# Mutating a minibinder against a protein-tyrosine-phosphatase

The target is a protein-tyrosine-phosphatase from Aphanomyces.

Target sequence: MPKHRKSKFVRREDSSFWHVITMPIAAQRSLRLDDTMSSFAVQHDVTKILDGLYVGGRGVVDDLMAIQSLGITHVVNCTEDIPNFFDDTLEYLRVPVPDDPESPIDEYFPVVVHFIQNARDKGQTCLVHCSHGMSRSATFILVYLIERHGMSVLEALQYTRTLRPVISPNVGFMSKLLDLERHTHQLCSVDLQKYRKDRFAAIEELVMLSPANERVVDA

Starting binder sequence: MTKEEERVKMAKEILPGFDNEKIELVLAVMMIELKKYKKENGELSEEEQIEFMQEFLEEVKEKNQ

The two are predicted to dock like this:
């Protein structure tokens, strides 16, 4: 008998994040070593959102050569516990917030948006990271897109999830994004109650919606 | 319990060494894979979805050795 049971559910392609959730990274699933930028981004858990803007987890943060090969000169570190490994070489902004619905992440929205915008205005490149690049850092990417690119929350989610499918802010952060959207654009593009009930199922439905289905909130 | 809370409980039982943030990443990937599977193979019953999730989590456990 084989050592492992065959799967009842045959999956045709693994998610790009399969390598991140399996430990150690399976050698049989590695991309070719000479496919440098695609393989490099997967190995280091980073995703390009715009020219001069990356989001990611902790996979790259202690590798200066990798950071510099991506052109990153500015780092927003959205954690309390991960060091700023190269603070003598890179420009850091520390945002020490837990991934917790009660976290006051919105207090940092202005300073993070200004930090990103300053870097990009100079033709430089910013990485926004947390532990896994799915909630804290993702929230700041969404804030930046909402404020500087005129996107609704739904549009920003749809755009970013085509690039990094695991982006899924916690329900407290989603509430703060919707507050921002309401104040900035007079919109409410996401049903918070549905998101609260089943975040991961709700967000999978959201990425299939047309942006024309967005709600406008009178207030 | 919400469905998300049930999934968290299942994942923590199968992956007891994973911290809360890694559990959430695993669940995000799992739900992406479940949706992809249903799109390609048709809808699943509630029982079949639970089986899918258990198999996914057991595979993560095996690969994480």
């Amino acid at each position: 008998m084989p050592k492992h049971r065959k799967s009842k559910f045959v999956r045709r392609e693994d998610s790009s994040f399969w390598h991140v959730i399996t430990m150690p990274i399976a050698a049989q699933r590695s991309l070719r070593l000479d496919d440098t930028m695609s393989s490099f981004a997967v190995q280091h858990d980073v995703t390009k959102i715009l020219d001069g803007l990356y989001v990611g987890g902790r996979g790259v943060v202690d590798d200066l050569m990798a950071i510099q090969s991506l052109g990153i000169t500015h780092v927003v570190n959205c954690t309390e516990d991960i060091p700023n490994f190269f603070d003598d070489t890179l420009e850091y902004l520390r945002v020490p917030v837990p991934d917790d619905p009660e976290s006051p992440i919105d207090e940092y929205f202005p300073v993070v948006v200004h930090f990103i915008q300053n870097a990009r205005d100079k033709g430089q490149t910013c990485l926004v990271h947390c532990s896994h690049g799915m909630s804290r850092s993702a929230t700041f990417i969404l804030v930046y897109l909402i404020e500087r690119h005129g996107m609704s929350v739904l549009e920003a989610l749809q755009y970013t999830r085509t690039l990094r499918p695991v982006i899924s802010p916690n329900v407290g952060f989603m509430s703060k994004l919707l507050d921002l959207e309401r104040h900035t654009h007079q919109l409410c593009s996401v049903d918070l109650q549905k998101y609260r009930k089943d975040r991961f199922a709700a967000i999978e439905e959201l990425v299939m919606l047309s942006p024309a289905n967005e709600r406008v909130v009178d207030a | 319990m919400t469905k998300e809370e049930e999934r968290v409980k299942m994942a923590k039982e199968i992956l007891p060494g994973f911290d809360n943030e890694k559990i959430e990443l695993v669940l995000a990937v799992m739900m992406i894979e479940l949706k992809k599977y249903k799109k390609e193979n048709g809808e699943l019953s509630e029982e079949e979805q639970i089986e899918f999730m258990q198999e996914f989590l057991e595979e993560v456990k095996e690969k994480n050795q």

All structures and binding outcomes here are computed predictions, not experimental measurements.

## Round 1: K35E

K35E is expected to help, and the variant becomes the incumbent. On binder helix 2, K35 forms a salt bridge and hydrogen bond with target E204 and touches M208. Glutamate keeps only packing against E204, so the contacts do not explain the gain.

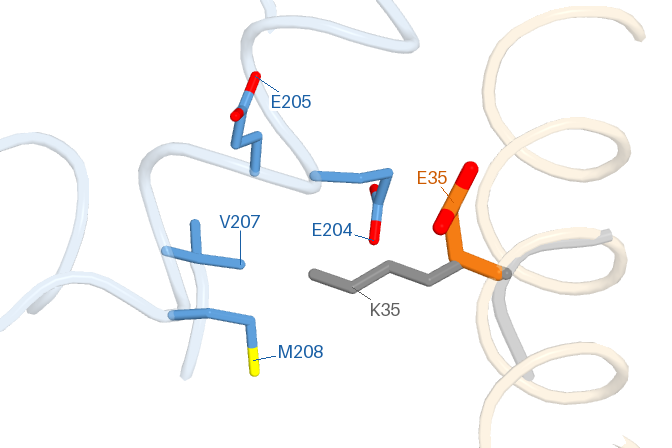
K35E, with the old side chain gray, the new one orange, and target residues including E204 and M208 blue. The close-ups each come from a single predicted structure, whose polar contacts are dashed; the text follows the consensus of the predictions, so the two can differ.

## Round 2: K22D, L27F, K63I, N64Q

Together, K22D, L27F, K63I and N64Q are expected to hurt and are dropped. The binder shifts: D22 trades target I21 for W18 and H132, while F27 stays against target F200. On helix 3, I63 moves from target T22 to F17, and Q64 loses a hydrogen bond to target M23. No single mutation can be blamed.

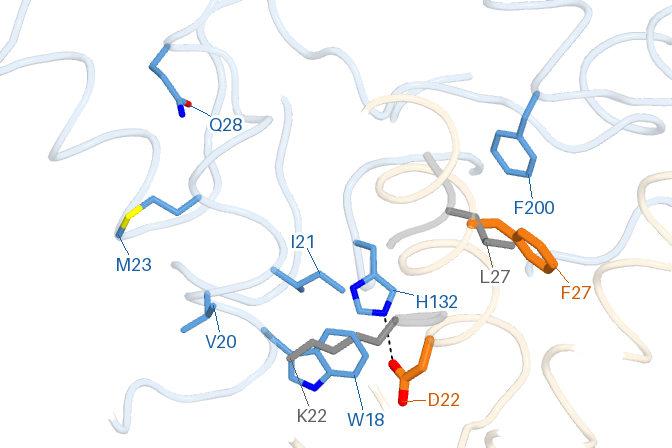
K22D and L27F with target W18, I21, H132 and F200.

## Round 3: E4H, D19S, K22S, A28G

The set E4H, D19S, K22S and A28G is expected to hurt badly, so the incumbent stays. Beforehand, E4 on helix 1 pairs with target R199, K22 touches target I21, and A28 meets target V166 and F200; loop residue D19 has no steady partner. The variant cannot be placed reliably, leaving the cause open.

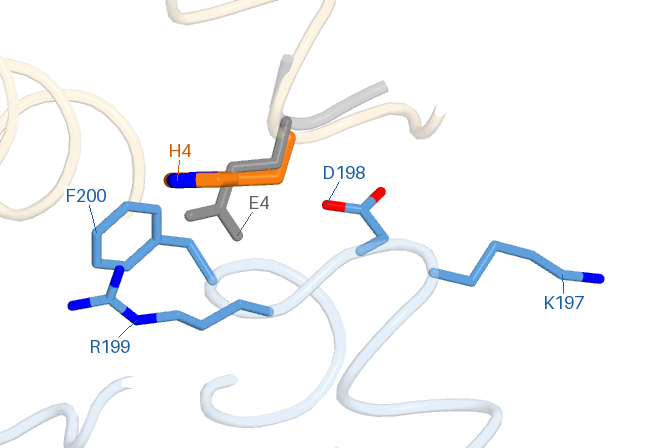
E4H beside target D198, R199 and F200.

## Round 4: L25R

L25R alone is expected to hurt severely and is rejected. The leucine, on helix 2, nestles among target I21, H132, M134 and V166. Arginine yields no dependable pose, probably because this largely nonpolar pocket accommodates a charge poorly.

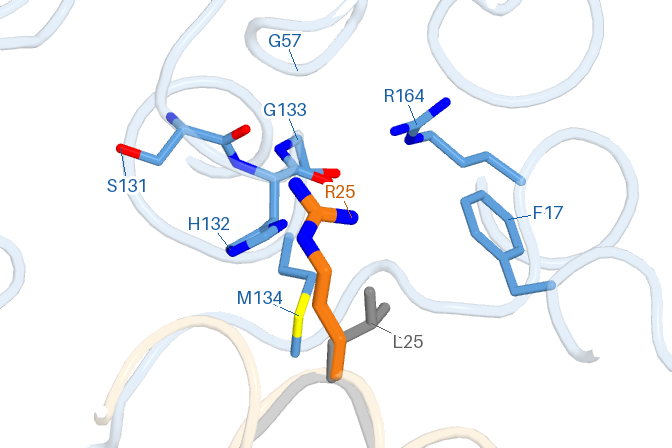
L25R laid onto the incumbent's pose, near target F17, H132 and M134.

## Round 5: E21S, K22D, V26I, I32V

Little change is expected from E21S, K22D, V26I and I32V, and the incumbent stands. Binder S21 gives up a salt bridge to target R136 and a hydrogen bond to S131, but bonds to H132, perhaps compensating. Binder D22 leaves target I21, while I26 and V32 preserve packing against target I21 and P165, respectively.

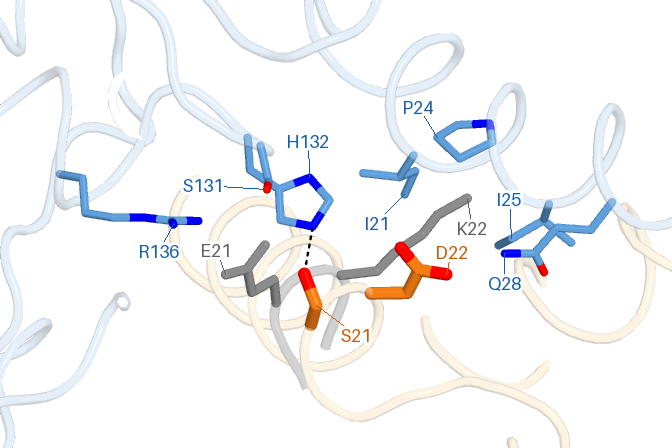
K22D and E21S with target I21, S131, H132 and R136.

## Round 6: E4Y, V29Y, M31W, E55S

E4Y, V29Y, M31W and E55S are expected to make little difference and are not kept. The three aromatics add contacts with target F200, F17 and E204, respectively. However, binder Y4 loses the salt bridge to target R199, and S55 retains only a hydrogen bond to target S7. Gains and losses may cancel.

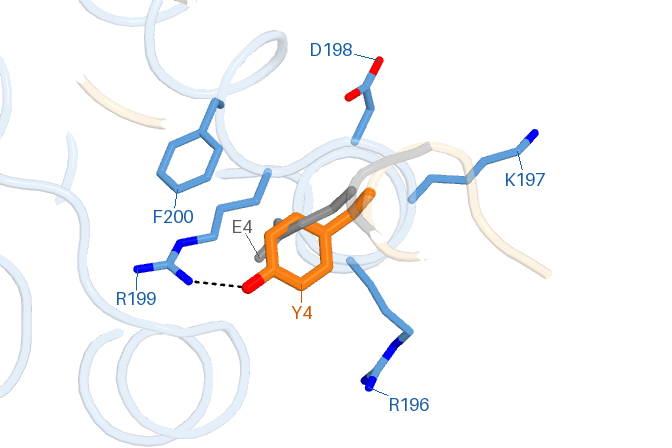
E4Y near target K197, R199 and F200.

## Round 7: K3L, I32S, E33G, K36R

Combining K3L, I32S, E33G and K36R is expected to hurt, so none carries forward. Binder S32 loses target P165 and G33 loses target S15. Binder R36 pairs with target D14 but approaches the like-charged R12, while position 3 remains peripheral. Lost packing along helix 2 is a plausible cause.

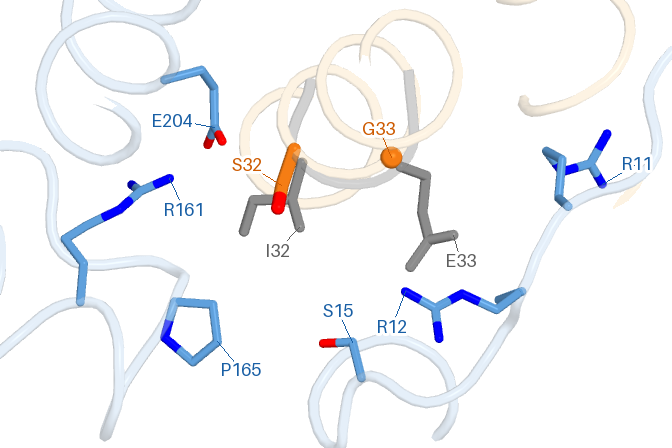
I32S and E33G with target S15, R161 and P165.

## Round 8: K22M, E24K, L25T, V26L

K22M, E24K, L25T and V26L are expected to hurt greatly and are discarded. No reliable complex emerges. In the incumbent, K22 and V26 touch target I21, E24 pairs with target R199, and L25 occupies the pocket. Reversing the charge at 24 and putting a small polar residue at 25 are both suspects.

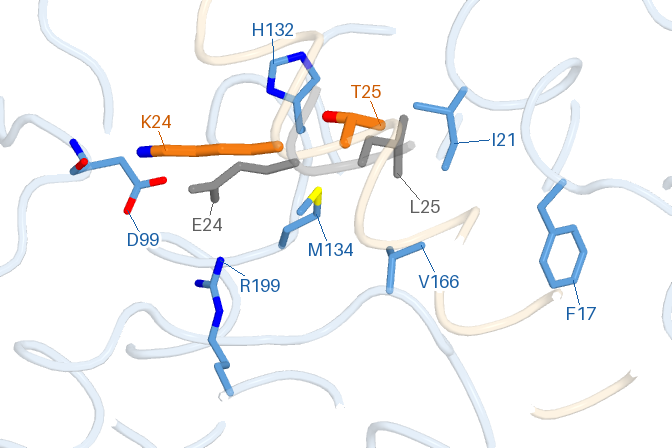
L25T and E24K near target H132, M134 and R199.

## Round 9: L25Y, I32V

The pair L25Y and I32V is expected to help, and both join K35E in the incumbent. Binder Y25 keeps target H132 and M134 but releases I21 and V166, while V32 now reaches target V166 as well as P165. An aromatic ring may suit the histidine and methionine, though neither mutation is tested alone.

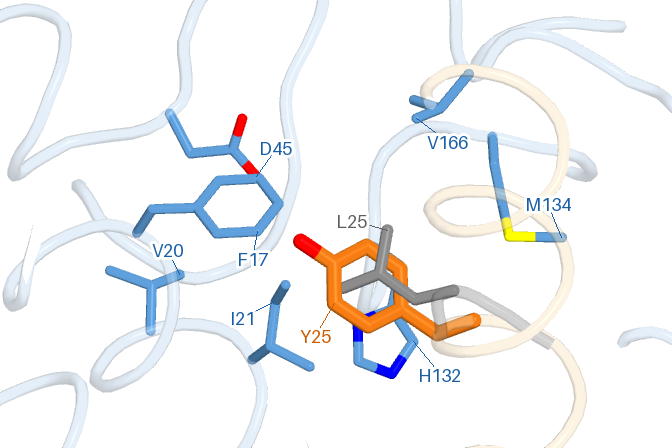
L25Y among target I21, H132, M134 and V166.

## Round 10: E21Q

E21Q is expected to hurt, so glutamate stays. Binder E21 hydrogen-bonds to target S131, rests against H132 and forms a salt bridge with R136; glutamine only grazes them. Their shapes are similar, so charge probably matters, although the serine in round 5 suggests other bonds can substitute.

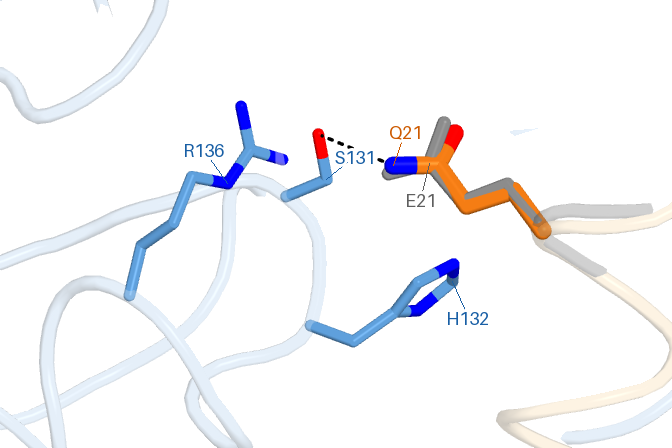
E21Q beside target S131, H132 and R136.

## Round 11: A28W, E35K, E55D, F56I

As a group, A28W, E35K, E55D and F56I are expected to hurt sharply and are rejected. The variant has no trustworthy pose. Tryptophan may crowd target M134 and F200, and E35K undoes round 1. On helix 3, the smaller side chains may disrupt E55's bonds to the target backbone and F56's packing against target V10, F17 and W18.

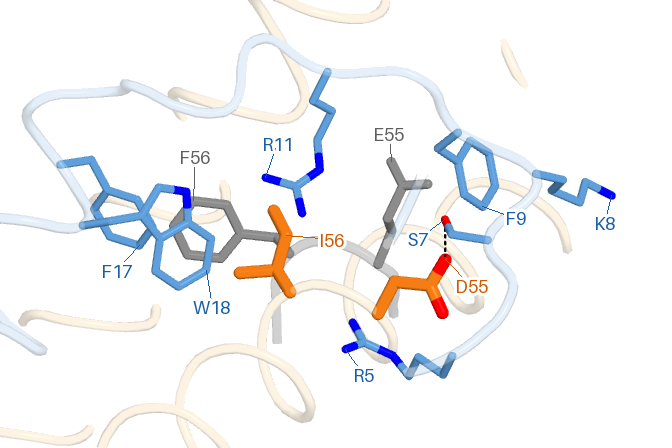
E55D and F56I with target K8, F9, F17 and W18.

## Round 12: E33R

The charge reversal E33R is expected to hurt and is set aside. Binder E33 pairs with target R12 and lies against F17. Arginine pairs with target D14 instead, and binder F52 and E55 lose target V10. The original bridge may help hold this target loop against helix 3.

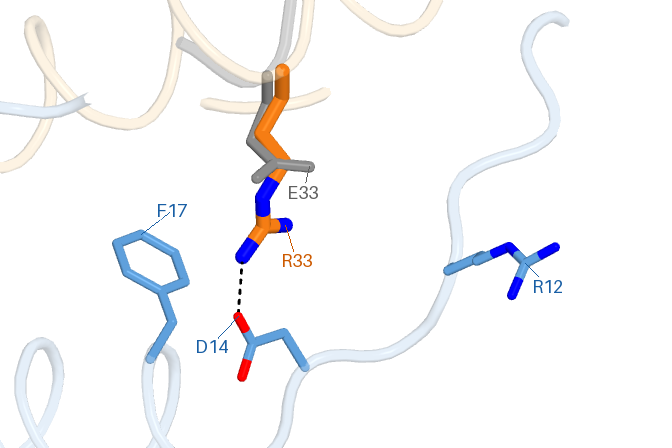
E33R near target R12, D14 and F17.

## Round 13: V32G, F52L, E55N, N64A

V32G, F52L, E55N and N64A are expected to hurt considerably, leaving the incumbent unchanged. Binder G32 loses target P165 and V166, L52 loses target V10, and N55 forfeits hydrogen bonds to the backbone of target K8, F9 and V10. Binder A64 still touches target T22. The damage may be spread over both helices.

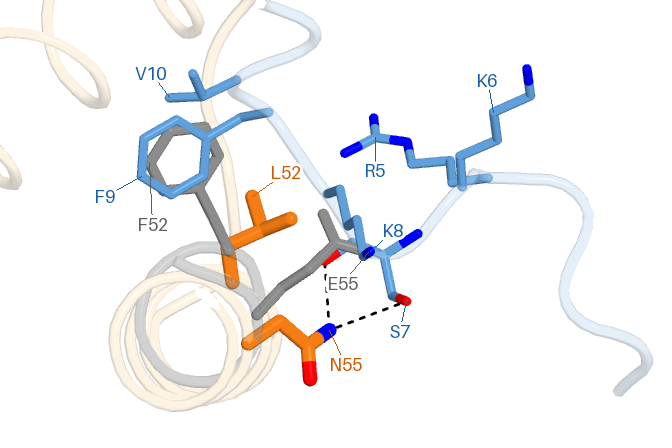
E55N and F52L along target S7, K8, F9 and V10.

## Round 14: K22S, E24D, A28G, I50L

K22S, E24D, A28G and I50L are expected to help, and all enter the incumbent. Binder D24 keeps the salt bridge to target R199 and adds M134, despite nearing the acidic D99. Binder S22 loses its hydrogen bonds to the target backbone, G28 only brushes target M134 and F200, and position 50 still has no steady contact.

Smaller side chains may let helix 2 settle closer, since binder Y25 gains target V166. K22S and A28G also appear in the unfavorable round 3, so context seems to matter.

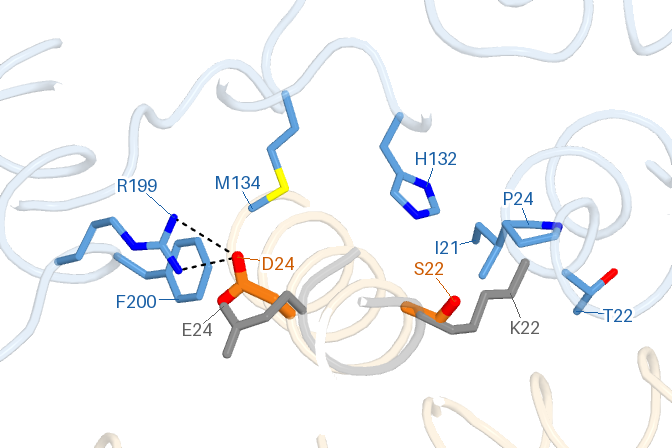
K22S and E24D with target P24, H132, M134 and R199.

## Round 15: E4H

By itself, E4H is expected to be roughly neutral and is not adopted. Histidine gives up a hydrogen bond to the backbone of target R199, but avoids repelling D198 and packs against it and F200. This suggests E4H alone does not account for round 3, though the background differs.

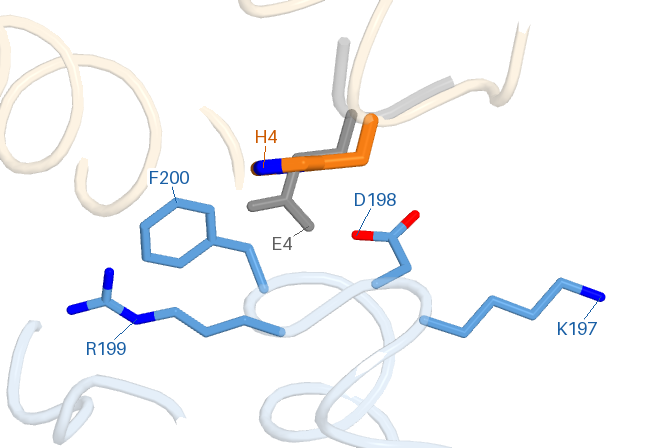
E4H with target K197, D198, R199 and F200.

## Round 16: G28Y

G28Y is expected to hurt heavily, so glycine remains. Tyrosine contacts target P165, V166 and F200, but binder Y25, V32 and E35 lose target V166, P165 and E204, respectively. The ring probably wedges helix 2 away, consistent with the set containing A28W.

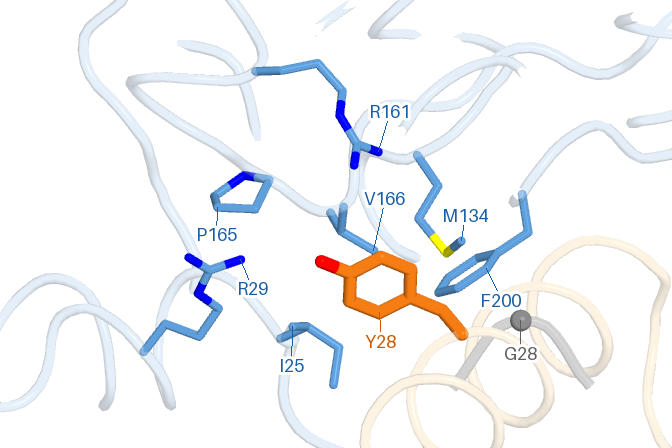
G28Y among target M134, P165, V166 and F200.

## The final design and what the predictions favor

The best design comes from round 14 and carries K22S, E24D, L25Y, A28G, I32V, K35E and I50L. It is predicted to be far better than the start, with a confidently modelled interface.

Final sequence: MTKEEERVKMAKEILPGFDNESIDYVLGVMMVELEKYKKENGELSEEEQLEFMQEFLEEVKEKNQ

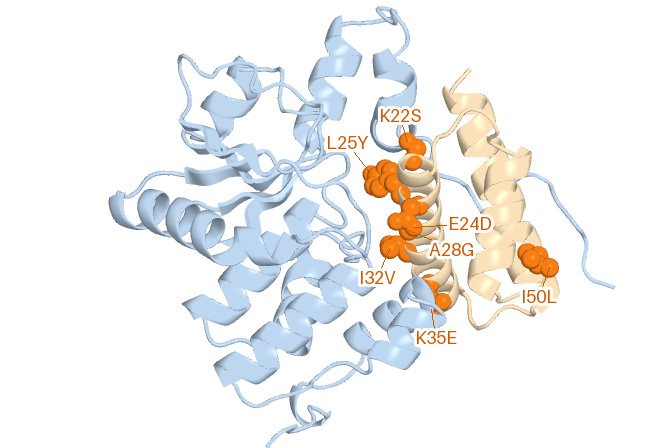
The final complex, with the target pale blue, the binder pale orange and mutated side chains as orange spheres.

On binder helix 2, the predictions favor a large uncharged residue at 25, such as tyrosine, against target I21, H132, M134 and V166. They prefer glycine or alanine at 28, and valine or isoleucine at 32 against target P165. Acids at 21, 24 and 33 pair with target R136, R199 and R12, respectively. Glutamate is also favored over lysine at 35, for unclear reasons.

On helix 3, the favored design keeps F52 and F56 against target F9, V10, F17 and W18, and E55 bonded to the target loop's backbone, although these positions are only tested in groups.

The predictions most directly disfavor arginine at binder positions 25 or 33, glutamine at 21 and bulk at 28, where new contacts appear to come at the expense of their neighbors.